An antibody Fv against the connector protein YcgZ

Let us begin with an arginine. It sits in the loop just beyond the last helix of our target, the two-component-system connector protein YcgZ from Pantoea, and offers a binder both a positive charge and an accessible backbone. Every structure and outcome we discuss comes from a model's prediction, and none from an experiment.

Here is the target: MDKVSAEEQARIRQSTEFELLGEMVKDILCSDKILNRKALCIALLSRLDKCTDASEKMHYENLFNLLLGRAEAA

Here is the starting Fv: VH: EVQLVQSGAEVKKPGASVKVSCKASGYTFTDAIMHWVRQAPGQGLEWIGGIITDIDVPFYRRKFQGRVTMTADTSTSTVYMELSSLRSEDTAVYYCAREEVFQPIGLDYWGQGTLVTVSS VL: DVQVTQSPSSLSASVGDRVTITCRSSQSVLNSNGKYSLSWYLHKPGKAPQLLIYEASTRASGVPDRFSGSGSGTDFTLTISSLQPEDFATYYCQQYVITPWTFGQGTKVEIK

The predicted pose of the binder on its target:
């Protein structure tokens, strides 16, 4: 296995983003907070503020757009 | 037509606070993120932060965290930005600018700007 | 943070000239949707900035055809094919792929 295709790399990045989302959902459900879009956005913004890694920061920015309900520029 | 109308110019002393308003019309207020951008004399544009008006959740450039507060009042379609502990380097024109949430095409509409002057 | 740097800082030109302004980002501004999150603004003293180009190459509504954007990756260009009297202004590029959103330092286009 010499190379990972652009399509497979995109799928791996998306999988990582869903794992991060799952962690945030778990944290909210294990707290006294109500799981809703506002709680997720606040949690995500907190993680973004603490994040120093550019790749991880891009994942949180993508999740932010997802939580805003953004379609791909359309 | 989309319009963003800001409150008038302010003159403040160092250490004071200023609260600038931005009243939106011509679109569904909760379909946008309202951003704030400033320009100090002789300087370029500087992004301060934004607020998701649908859920009243702000986010700030780290430089301003602890000094800036952004709020939204859906009943009046108005966003506010409050900047505290003012210094002379905060003298600038402050703009609100709209980012459409579902079709993010940049900051497509801007307020007229609010001059905030901080002087002793 | 993603830094964006414009070149030149200022230029002098005559009406009818072709003007080219470049913007370089410190890292890719390509978003997960395959679009470049880079925009260009026109700003005149005493007026609000005006969006010209978004997604590197898409003209905003109402922007004349003489304005065009191009580029990819980290290198972007705003071109004014035939400069008009109303185009003497300061131009800014801006990345919106990662917060904090950052503007270039500006390029002042002055009358020669």
């Amino acid at each position: 296995m010499d190379k990972v295709s652009a399509e497979e790399q995109a799928r791996i990045r998306q999988s990582t983003e869903f794992e991060l989302l799952g962690e945030m959902v778990k944290d909210i459900l294990c707290s006294d907070k109500i799981l809703n879009r506002k709680a997720l956005c606040i949690a995500l913004l907190s993680r973004l503020d603490k994040c120093t890694d550019a790749s991880e920061k891009m994942h949180y920015e993508n999740l932010f757009n997802l939580l805003l309900g953004r379609a791909e520029a359309a | 037509e989309v319009q963003l109308v800001q409150s008038g110019a302010e003159v403040k002393k160092p250490g004071a606070s200023v609260k600038v308003s931005c009243k939106a019309s011509g679109y569904t207020f909760t379909d946008a993120i309202m951003h704030w951008v400033r320009q100090a004399p002789g300087q370029g544009l500087e992004w301060i932060g934004g607020i998701i008006t649908d859920i009243d959740v702000p986010f700030y450039r780290r430089k301003f965290q602890g000094r800036v507060t952004m709020t939204a009042d859906t009943s009046t379609s108005t966003v506010y930005m409050e900047l505290s502990s003012l210094r002379s380097e905060d003298t600038a024109v402050y703009y609100c600018a709209r980012e459409e949430v579902f079709q993010p095409i940049g900051l497509d509409y801007w307020g007229q700007g609010t001059l905030v002057t901080v002087s002793s | 943070d993603v830094q964006v740097t414009q070149s030149p800082s200022s230029l002098s030109a005559s009406v009818g000239d072709r003007v080219t302004i470049t913007c370089r980002s410190s890292q890719s501004v390509l978003n997960s949707n395959g679009k470049y999150s880079l925009s260009w603004y026109l700003h005149k003293p005493g007026k609000a900035p005006q969006l010209l180009i978004y997604e590197a190459s898409t003209r905003a509504s109402g922007v004349p055809d003489r304005f065009s954007g191009s580029g990819s990756g980290t290198d972007f260009t705003l071109t004014i094919s035939s400069l008009q009297p109303e185009d003497f202004a300061t131009y800014y590029c801006q990345q919106y792929v990662i917060t904090p959103w950052t503007f270039g330092q500006g390029t002042k286009v002055e009358i020669k």

Numbering runs sequentially along each chain, with no antibody scheme applied. Our arginine is target R70, and CDR-H3 meets it. CDR-H2 lies against the target's helices, while the light chain reaches from target K57 to E72. We compare each variant with the incumbent, the best design so far.

We start with heavy-chain E99Y in CDR-H3, where the glutamate forms a salt bridge with target R70. The variant's predicted affinity for the target decreases sharply, and no reliable bound structure emerges. A neutral tyrosine cannot make that salt bridge, which probably accounts for the loss, though its bulk may also matter.

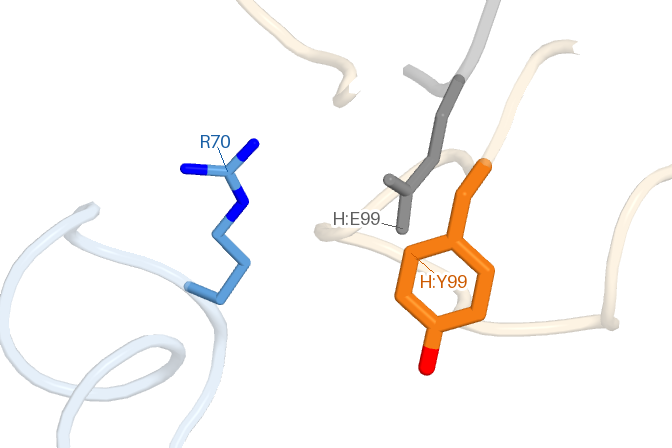
Heavy-chain E99Y is shown beside target R70, with the old side chain gray, the new one orange and the target blue. Here and below, any dashes link polar atoms that lie close in one sampled model; the description keeps to bonds found in a majority of the models.

In the same loop, heavy-chain F102V replaces a ring that rests against target G69. Following this change, the target is expected to be bound about as well as by the incumbent. The valine only grazes target G69 and R70, while heavy-chain E100 gains a backbone hydrogen bond to that arginine. The ring seems dispensable, but a tie leaves the incumbent in place.

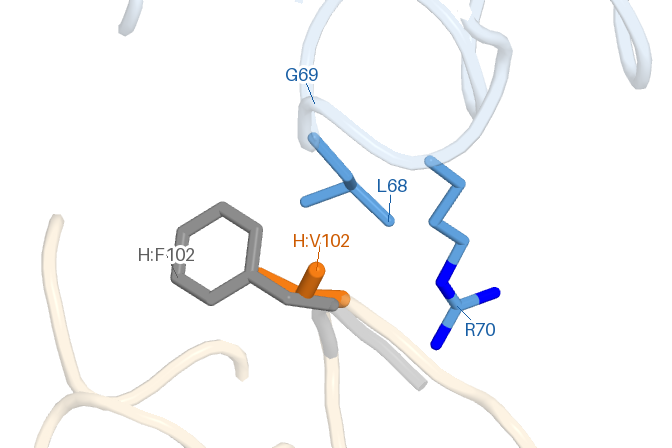
Heavy-chain F102V appears with target L68, G69 and R70.

Now take heavy-chain I52Y in CDR-H2, where the isoleucine nestles against target F64 and L68. In this variant, modelled recognition of the target is far poorer than in the incumbent. We have no trustworthy pose to inspect, but a long ring tipped with a hydroxyl may be too large or too polar for this greasy patch.

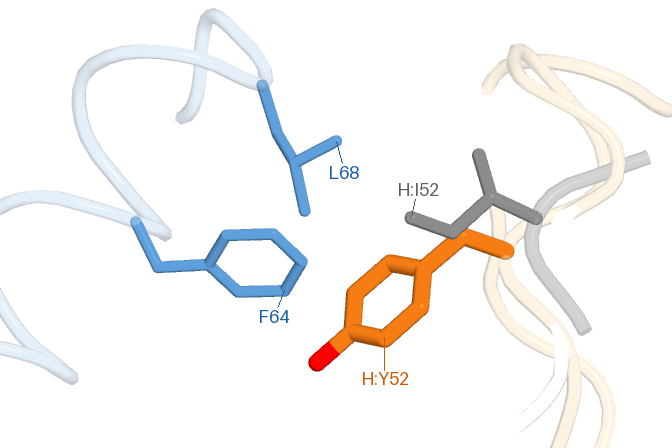
Heavy-chain I52Y is drawn with target F64 and L68.

Further along CDR-H2, heavy-chain F59L changes the residue covering target L45. Predicted affinity decreases, and the variant cannot be placed on the target with confidence. Leucine is still hydrophobic, so the likely loss is the reach and broad face of the ring.

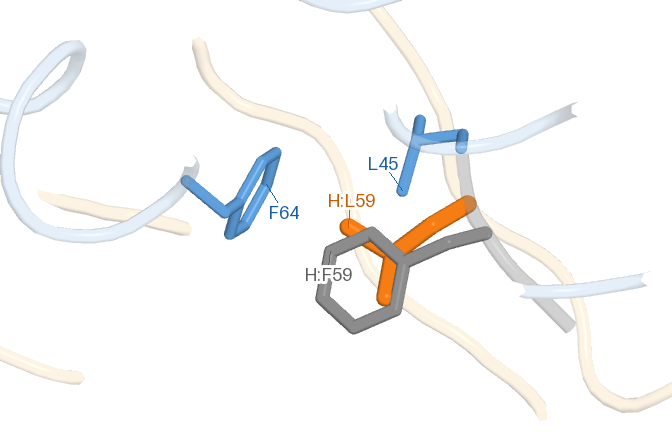
Heavy-chain F59L is shown near target L45 and F64.

We cross to CDR-L1 for light-chain N33L, where the asparagine leans on target E72. After this change, the target is predicted to be bound about as well as before. The leucine contacts target A71 instead, apparently trading one modest contact for another. We keep the asparagine.

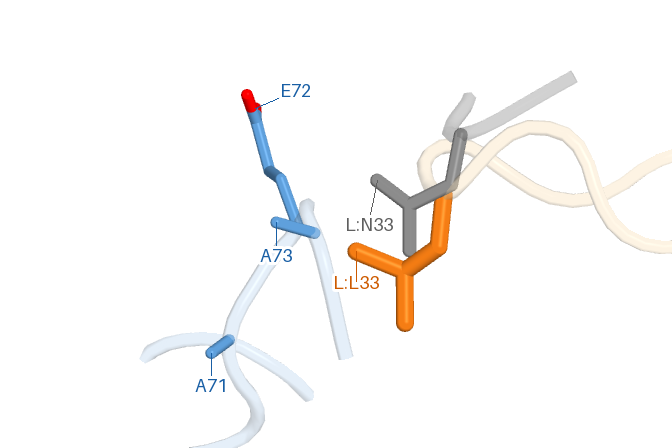
Light-chain N33L appears alongside target A71, E72 and A73.

Light-chain T99E lies in CDR-L3. The threonine's backbone hydrogen-bonds to target K57 and E61, and its side chain both touches and hydrogen-bonds to that glutamate. In this variant, computed recognition is much poorer than in the incumbent. The new contacts are uncertain, but replacing a hydroxyl with an acid plausibly turns a hydrogen bond with target E61 into repulsion.

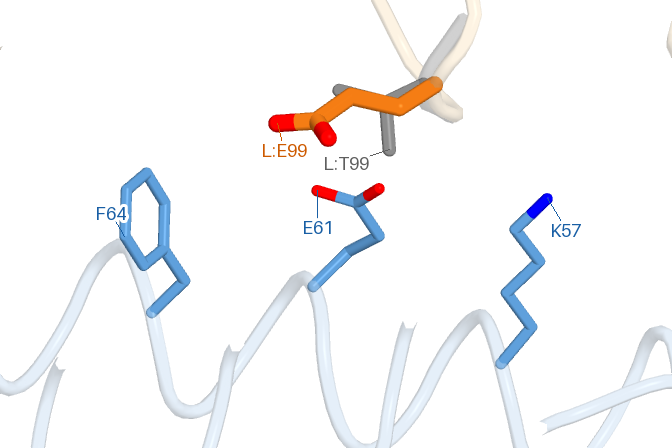
Light-chain T99E is laid onto the earlier design's pose, with target K57, E61 and F64.

Back in CDR-H3, heavy-chain P104D replaces a proline lying against target R70. The variant's predicted affinity falls steeply, with no dependable pose. An acid near an arginine is evidently no guarantee of a useful salt bridge. The short, charged aspartate may give up the proline's packing without reaching a good pairing geometry.

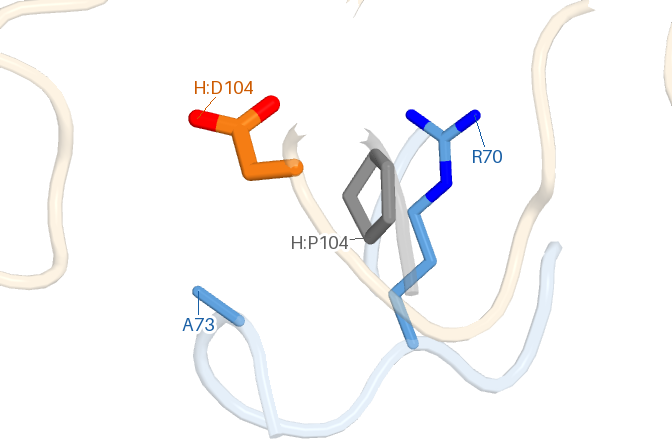
Heavy-chain P104D is overlaid on the earlier design's pose, with target R70 and A73.

Heavy-chain F102Y adds a hydroxyl to the ring that meets target G69. Following this change, the target is expected to be held about as well as by the incumbent, which is still our starting design. The tyrosine keeps the same contact, and its hydroxyl appears to add nothing, so we leave it aside.

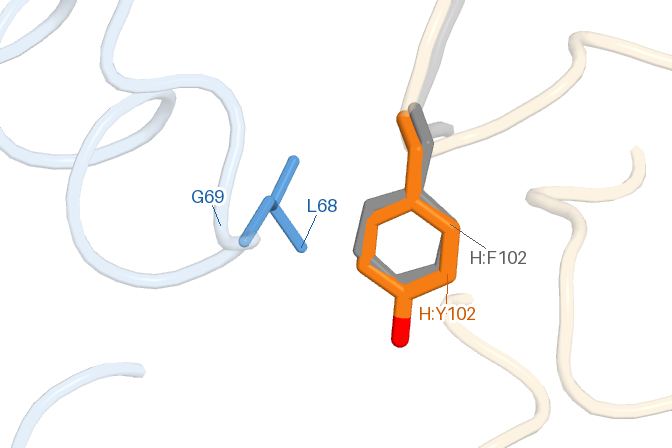
Heavy-chain F102Y is shown with target L68 and G69.

Next door is heavy-chain V101N. The valine touches target L68, and its backbone hydrogen-bonds to target R70. In this variant, predicted recognition is roughly equal to that of the incumbent. Asparagine keeps the hydrogen bond but loses the packing, which suggests that the valine's side chain contributes little. The incumbent stands.

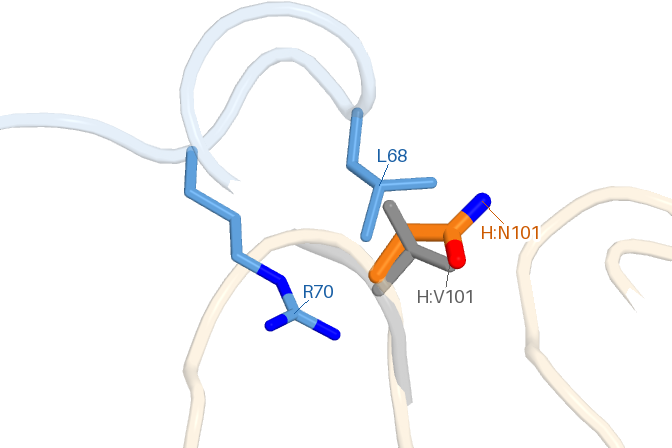
Heavy-chain V101N appears with target L68 and R70.

Heavy-chain F102K puts a flexible, positive side chain in place of the ring on target G69. Predicted affinity increases, and this variant becomes the incumbent. The lysine merely brushes target L68 and G69, while light-chain I98 gains contact with target E61. These contacts do not readily explain the gain. Since valine and tyrosine both tie here, the charge itself may help, perhaps by being comfortable in water.

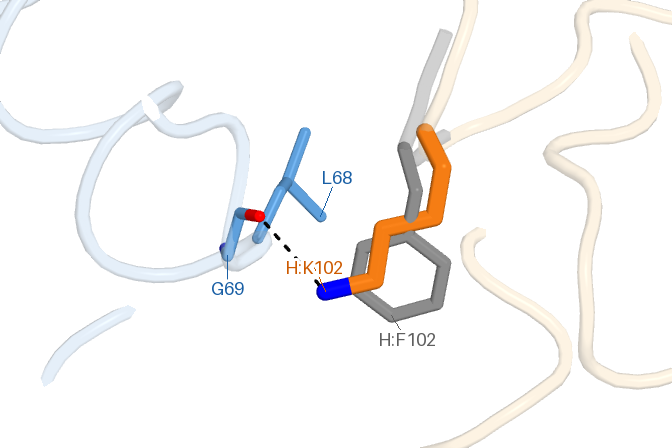
Heavy-chain F102K is drawn beside target L68 and G69.

With that lysine in place, consider light-chain I98L in CDR-L3, where the isoleucine sits against target K57, M58 and E61. After the change, the target is predicted to be bound about as well as by the incumbent. Leucine touches the same residues, so the exact branching seems unimportant. Isoleucine stays.

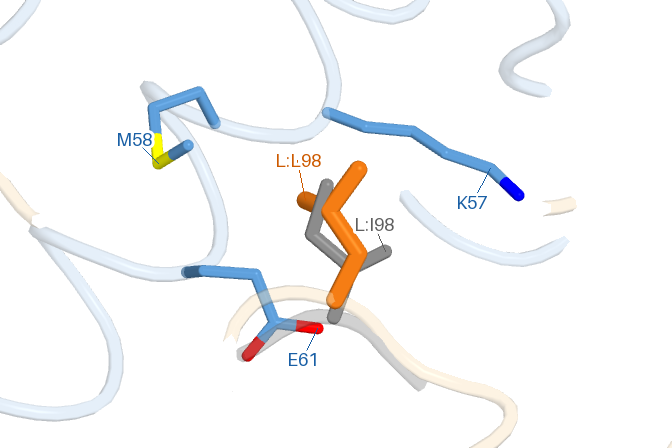
Light-chain I98L is shown with target K57, M58 and E61.

Heavy-chain V101Q returns us to the valine that contacts target L68 and bonds through its backbone to target R70. In this variant, modelled recognition is improved over the incumbent, and we carry the change forward. Glutamine preserves both interactions, and heavy-chain I55 picks up contact with target R37. Being one methylene longer than asparagine, glutamine may be able to pack while leaving its amide in water.

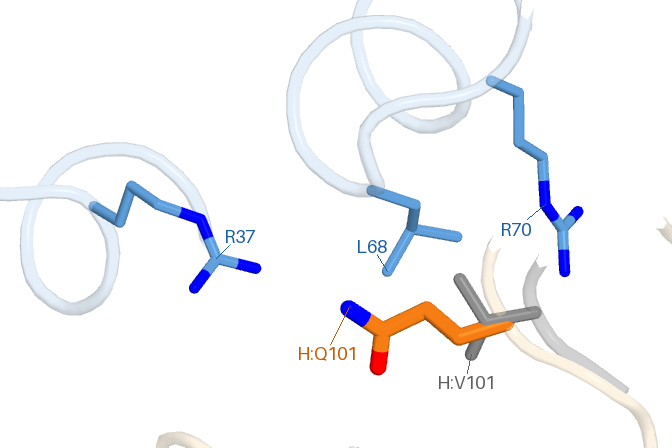
Heavy-chain V101Q appears with target R37, L68 and R70.

Now comes heavy-chain P104Y, again at the proline against target R70. The variant's predicted affinity increases, making it the incumbent. Tyrosine lies against target N65 and R70 and hydrogen-bonds to the backbone of target A71. Heavy-chain E100 and Q103 gain backbone hydrogen bonds to target R70, as does heavy-chain I55 to target K38. In exchange, that isoleucine loses target R37, and light-chain N33 loses target A71 and E72. Unlike aspartate, tyrosine offers a broad surface and a far-reaching hydroxyl, which probably help the loop settle around the arginine.

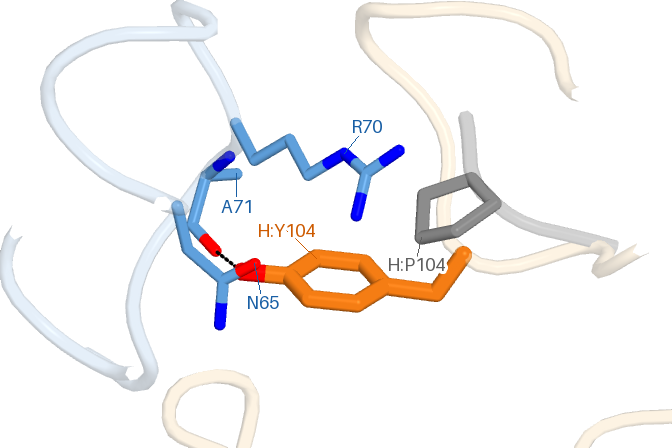
Heavy-chain P104Y is drawn with target N65, R70 and A71.

Heavy-chain E100F changes a CDR-H3 glutamate whose backbone now bonds to target R70. Following this change, the target is expected to be bound worse than by the incumbent. The phenylalanine scarcely reaches the arginine, and the bond is gone. So are hydrogen bonds from heavy-chain I55 to target K38 and from light-chain N31 to target N65. The glutamate, which we keep, may support a loop shape that matters across the interface.

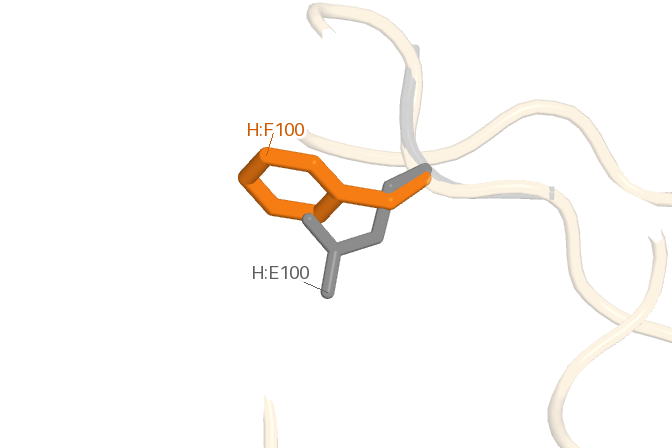
Heavy-chain E100F is shown with no target residue near enough to draw.

In CDR-H1, heavy-chain I33E replaces an isoleucine that touches target L68 in the incumbent. In this variant, predicted recognition is far poorer, and the isoleucine stays. No convincing pose is available, but pressing a charge against a leucine would likely mean stripping away its water with nothing to compensate.

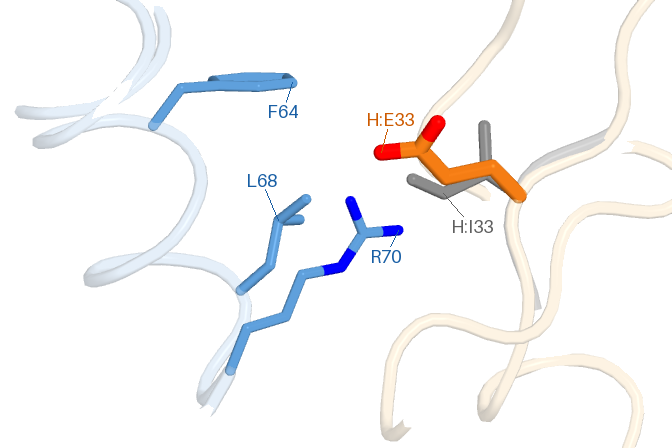
Heavy-chain I33E is laid onto the earlier design's pose, with target F64, L68 and R70.

The best design of the series therefore carries heavy-chain V101Q, F102K and P104Y, all in CDR-H3. It is predicted to bind far better than the starting design, and its interface is modelled with confidence.

Here is its sequence: VH: EVQLVQSGAEVKKPGASVKVSCKASGYTFTDAIMHWVRQAPGQGLEWIGGIITDIDVPFYRRKFQGRVTMTADTSTSTVYMELSSLRSEDTAVYYCAREEQKQYIGLDYWGQGTLVTVSS VL: DVQVTQSPSSLSASVGDRVTITCRSSQSVLNSNGKYSLSWYLHKPGKAPQLLIYEASTRASGVPDRFSGSGSGTDFTLTISSLQPEDFATYYCQQYVITPWTFGQGTKVEIK

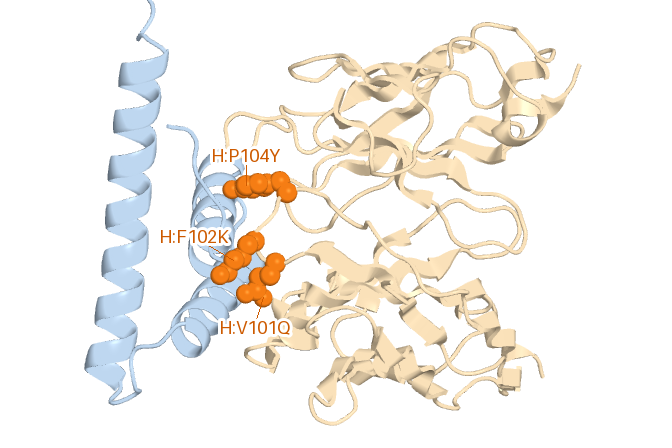
The whole final complex shows the target in pale blue and the binder in pale orange, with side chains that differ from the start as orange spheres.

So what does YcgZ want from a binder? Around target R70, the predictions favor a salt bridge from heavy-chain E99, backbone hydrogen bonds from heavy-chain E100, Q101 and Q103, and a tyrosine at heavy-chain 104 that both packs and hydrogen-bonds. They prefer glutamine at heavy-chain 101 and, for less clear reasons, lysine at heavy-chain 102.

On the helices, they favor well-fitted hydrophobic side chains: heavy-chain I33 and I52 at the patch formed by target F64 and L68, and the ring of heavy-chain F59 over target L45. Target E61 is suited by the small hydroxyl-bearing side chain of light-chain T99, while light-chain positions 33 and 98 accept leucine with little predicted effect.

The predictions argue against acids at heavy-chain 33 and 104 or light-chain 99, against tyrosine at heavy-chain 52 or 99, against phenylalanine at heavy-chain 100, and against shrinking heavy-chain F59 to leucine. The binder they favor keeps its hydrophobic contacts snug and wraps CDR-H3 around the arginine we began with.